The target was an archaeal protein containing a DUF429 domain. Its binding site combined a hydrophobic patch of strands and helix ends with a rim of polar side chains and exposed backbone.

Target sequence: MKIIGLNLAVSKQSNTGFCILSEEVEVIKTLKSDEEIIGAVESFAPDIVAIATPLSFPEKGNWRKAEAELDKKKIKFTAPRGLISMEKLTLRGISLKEHFQNKGFLVIEVHAGAFCDLLKIPREKNYLHMKRLLKIYGLKLPKREFLQVELDAVTAAFTARLFLDAKVEFLGSEDEGQIVVPKVRR

The starting design, a 67-residue helical minibinder: SKLEEYIKEARSLVDADDEWGLRYLRLLISNLRYLDRGTDAESLRRIARRGKRIVLRLRRIIRERRQ

All structures and outcomes described here were computed predictions, and none was measured.

The binder's second and third helices lay across target Leu106, Phe163, Leu164 and Phe170. Target Gln101 to Gly104 formed one edge of the site, and the acidic Asp47, Asp165 and Glu174 lay elsewhere on its rim. Each round was compared with the working design, the best variant up to that point.

The first round made R23T+Y24I in helix 2, where Arg23 rested on target Phe170 and Tyr24 covered target Phe163, Ala166, Val168 and Phe170. The modelled interface held level, and the pair was not kept. Both smaller residues still reached Phe170, and Ile24 retained Phe163. New hydrogen bonds elsewhere may have offset the reduced coverage.

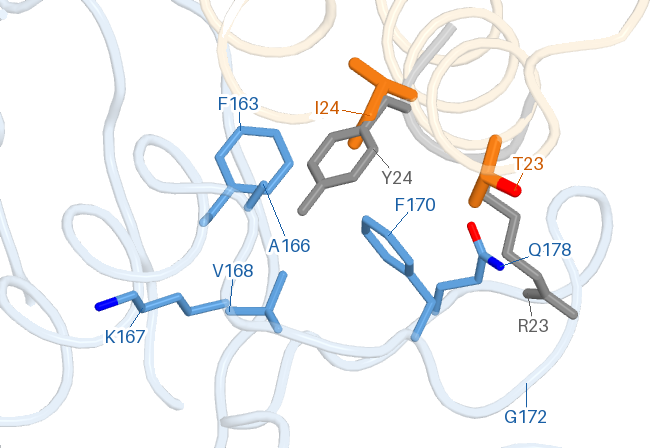
R23T+Y24I, with old side chains in gray, new ones in orange, and target residues including Phe163, Val168 and Phe170 in blue. These views use one predicted model apiece and draw its polar contacts as dashes; the text goes by what most predictions agree on, which may be fewer bonds.

N31K replaced a helix 2 asparagine that lay against target Leu106 and hydrogen-bonded to Gln101 and the Val107 backbone. The modelled interface deteriorated. The variant could not be placed reliably, so its contacts were unknown, but a long, charged lysine may have fitted poorly so close to the target's strand.

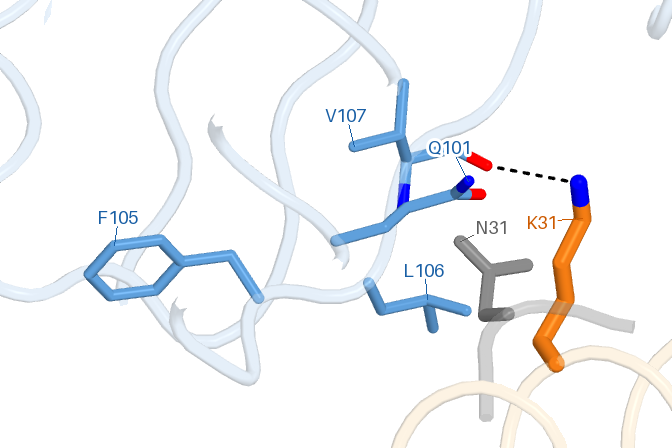
N31K beside target Gln101, Leu106 and Val107.

In helix 3, I61Y changed an isoleucine that leaned on target Asp165. This also worsened the modelled interface and left the binder's position uncertain. An aromatic ring was possibly too bulky for this edge.

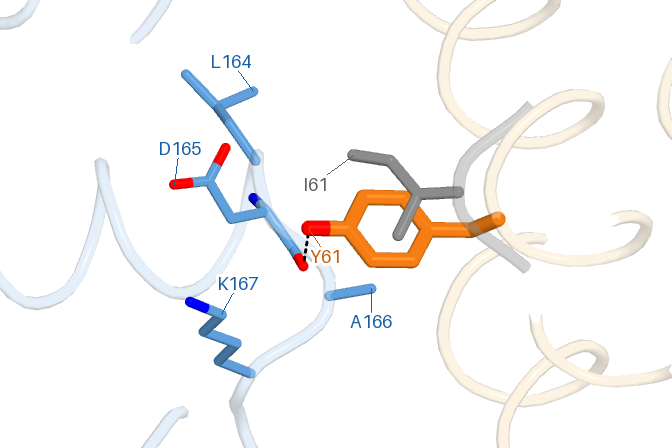
I61Y with target Leu164 to Lys167.

Round four, L58A, shortened a helix 3 leucine in contact with target Leu164 and Ala166. Deterioration of the modelled interface followed, with no dependable binding arrangement. Alanine's methyl group probably could not cover the nonpolar surface that leucine had buried.

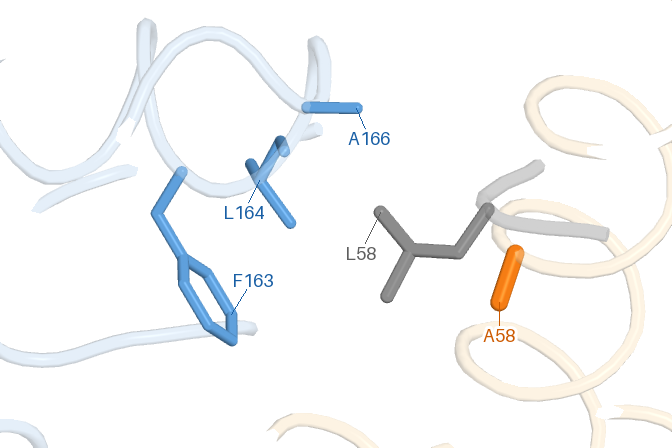
L58A near target Phe163, Leu164 and Ala166.

L28P+R57L altered both helices. Binder Leu28 had touched target Leu106, while Arg57 had formed a salt bridge with target Asp165 and a hydrogen bond to the Leu164 backbone. The modelled interface was essentially unchanged, and the start remained the working design. Pro28 only grazed Leu106, and Leu57 met target Met1. Proline usually strains a helix, so opposing effects may have cancelled.

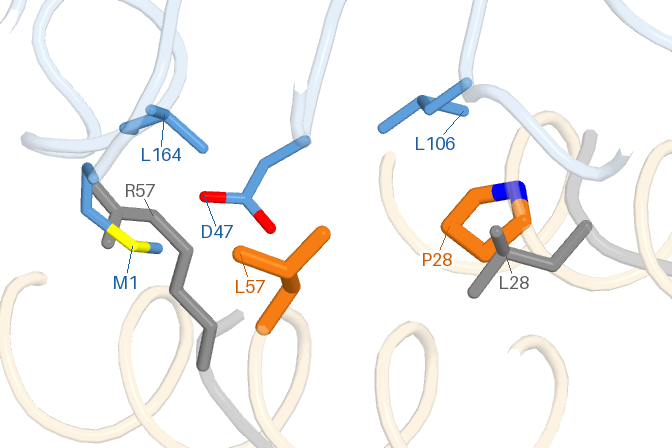
L28P+R57L near target Met1, Leu106 and Leu164, with the old binder superimposed on the new pose.

Round six made I47M in helix 3, where isoleucine sat against target Gly104. The modelled interface improved greatly, and this became the working design. Met47 reached target Lys103 as well as Gly104, suggesting that a flexible, unbranched chain followed the turn better. Elsewhere, binder Arg23 gained hydrogen bonds to target Gln178 and the Gly172 backbone, while binder Asn31 lost its own.

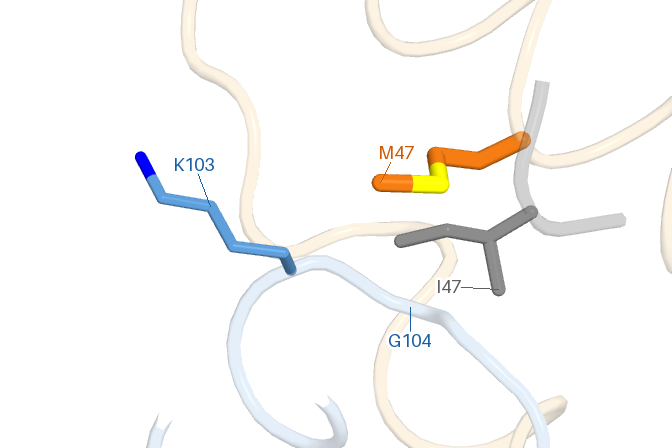
I47M against target Lys103 and Gly104.

T39G removed a side chain that had no persistent target contact, in the loop between helices 2 and 3. The modelled interface deteriorated, and threonine stayed. Gly39 brushed target Asn102, while binder Tyr24 lost contacts with target Leu164 and Ala166. Glycine may have loosened the loop that positioned the helices.

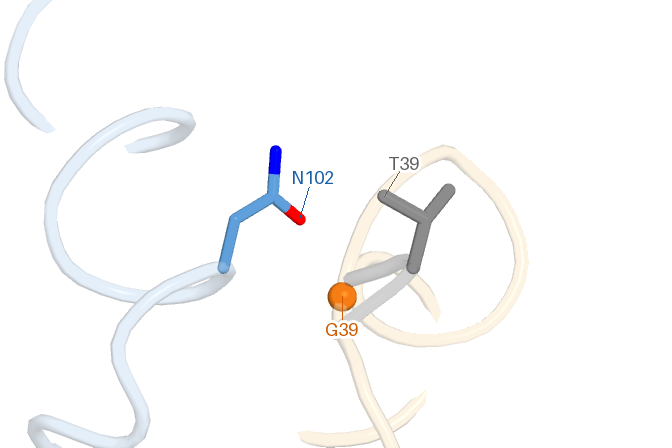
T39G near target Asn102, with the old binder overlaid on the new pose.

Next came Y24W, at a tyrosine that now touched target Phe163, Ala166 and Phe170 and hydrogen-bonded to the backbone of Phe163 and Leu164. The modelled interface deteriorated sharply. The binder shifted, and Trp24 kept only its packing against Phe163. Since isoleucine had been tolerated here in a paired change, the indole's bulk seemed a likelier cause than the missing hydroxyl alone.

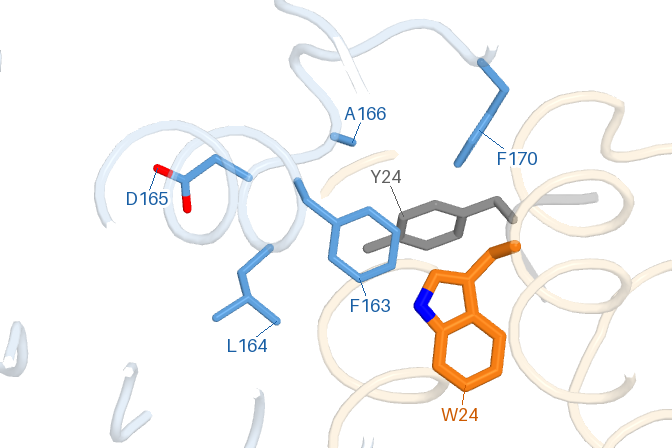
Y24W among target Phe163, Leu164, Ala166 and Phe170.

W20E exchanged a helix 2 tryptophan that lay on target Ala166 and Phe170 and hydrogen-bonded to the Val168 backbone. The result was a large improvement in the modelled interface, and the change was carried forward. Glu20 itself only skimmed target Ala166 and Lys183, but the binder resettled, and its Tyr24 gained hydrogen bonds to the backbone of target Lys167 and Val168. Removing the large ring probably gave the tyrosine access to that stretch.

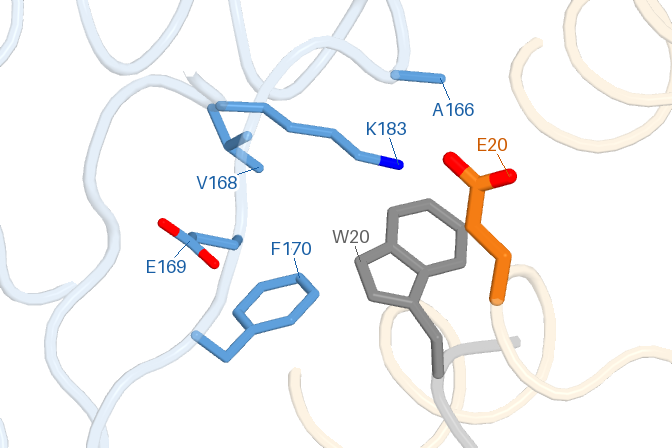
W20E near target Ala166, Val168, Phe170 and Lys183.

Round ten, E20D+R33L, shortened that lightly engaged glutamate and replaced a helix 2 arginine salt-bridged to target Glu174. Together the changes made the modelled interface deteriorate. Asp20 formed a salt bridge with target Lys183, whereas Leu33 found no lasting partner. The new charge pair may not have repaid the lost one, although neither change was tested alone.

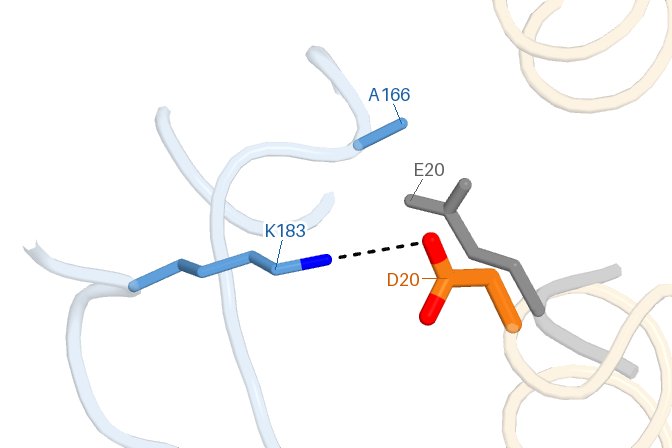
E20D with target Ala166 and Lys183.

R23Y+L27I changed the middle of helix 2, where Arg23 touched target Phe170 and Leu27 nestled among target Ile108, Phe163, Phe170 and Gln178. A marked deterioration of the modelled interface resulted. Tyr23 added contacts with target Glu169 and the Phe170 backbone, but Ile27 lost target Ile108, and binder Leu28 lost Phe163. The added ring, the altered branching or both may have disturbed the hydrophobic fit.

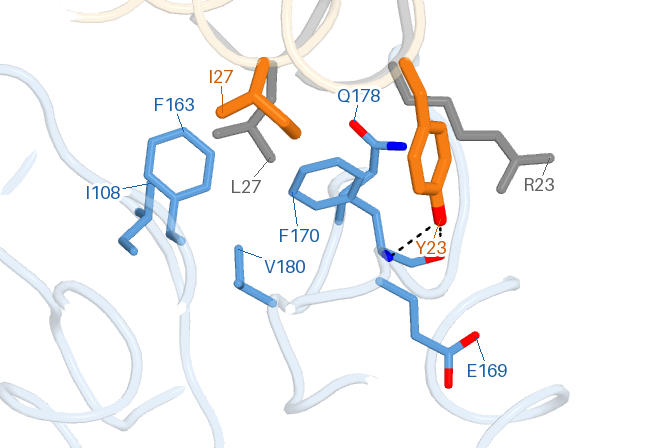
R23Y+L27I among target Ile108, Phe163, Glu169 and Phe170.

Y34A+G51V involved a helix 2 tyrosine without a consistent target contact and a helix 3 glycine that scarcely reached target Leu106. The modelled interface improved, and both changes entered the working design. Val51 packed against Leu106, Ala34 lightly met target Gln101, and binder Asp36 gained a hydrogen bond to target Asn102. Valine plausibly filled a hydrophobic gap, but the credit belonged to the pair.

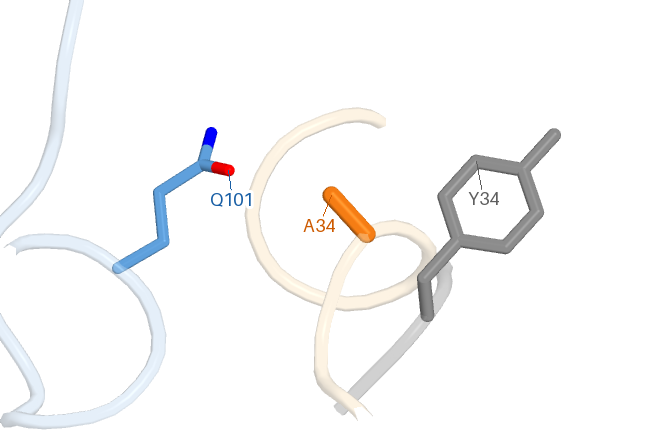
Y34A beside target Gln101.

L35V trimmed a binder loop leucine that rested on target Gln101. It made little difference to the modelled interface and was not adopted. Val35 made only glancing contact with target Gln101 and Asn102, suggesting that close packing here mattered little.

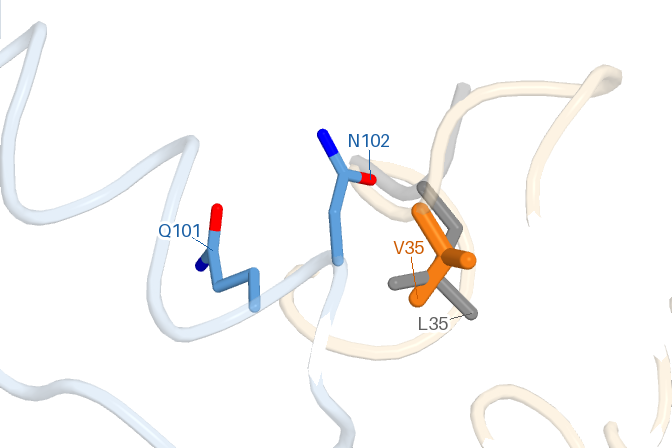
L35V beside target Gln101 and Asn102.

M47I restored isoleucine where methionine now spanned target Gln101, Gly104 and Leu106. The modelled interface deteriorated severely, and methionine was retained. No reliable placement emerged, but the result agreed with round six in suggesting that this surface suited a longer, unbranched chain.

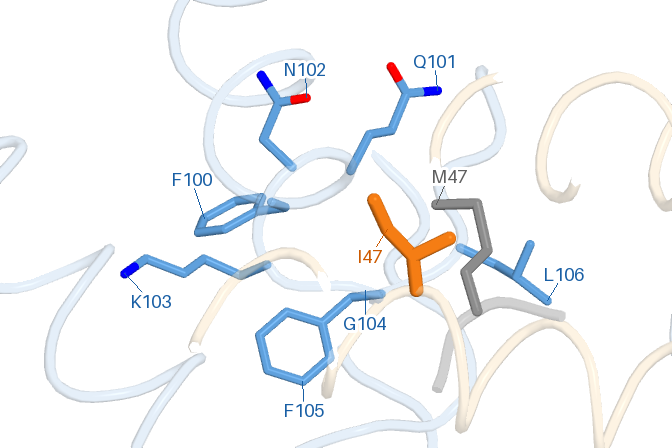
M47I near target Gln101, Gly104 and Leu106, with the variant superimposed on the earlier pose.

L27T put a small polar residue where leucine touched target Phe163 and Phe170. The modelled interface stayed about level, leaving the working design as it was. Thr27 kept both contacts, perhaps through its methyl group. Threonine branches near the backbone as isoleucine does, so such branching alone was unlikely to explain round eleven.

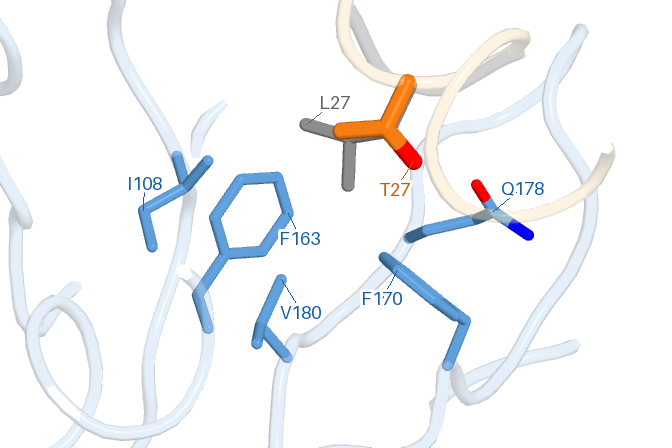
L27T among target Ile108, Phe163 and Phe170.

The best design overall carried W20E+Y34A+I47M+G51V, and its confidently modelled interface was greatly improved over the start.

Its sequence: SKLEEYIKEARSLVDADDEEGLRYLRLLISNLRALDRGTDAESLRRMARRVKRIVLRLRRIIRERRQ

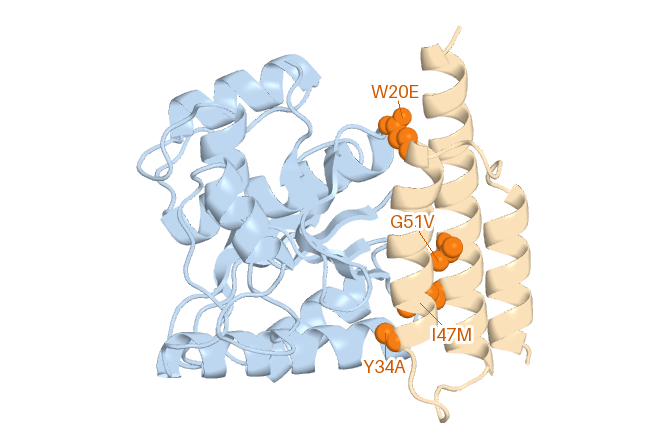
The whole final complex, with the target in pale blue, the binder in pale orange, and side chains differing from the start as orange spheres.

The predictions favored a binder that covered the hydrophobic patch without crowding it. Binder Tyr24 and Leu27 lay on target Phe163 and Phe170, binder Leu28 and Val51 on target Leu106, and binder Ile54 and Leu58 on target Leu164. The clearest preferences were for flexible methionine at binder position 47, against the target's Gly104 turn, and glutamate over tryptophan at position 20, which apparently let Tyr24 bond to exposed target backbone. At the rim, the favored design kept a short amide at position 31 and helix 3 arginines opposite target Asp47 and Asp165.

Binder positions 27 and 35 tolerated smaller residues. The predictions disfavored tryptophan at 24, lysine at 31, glycine at 39, isoleucine at 47, alanine at 58 and tyrosine at 61, as well as the pairs E20D+R33L and R23Y+L27I.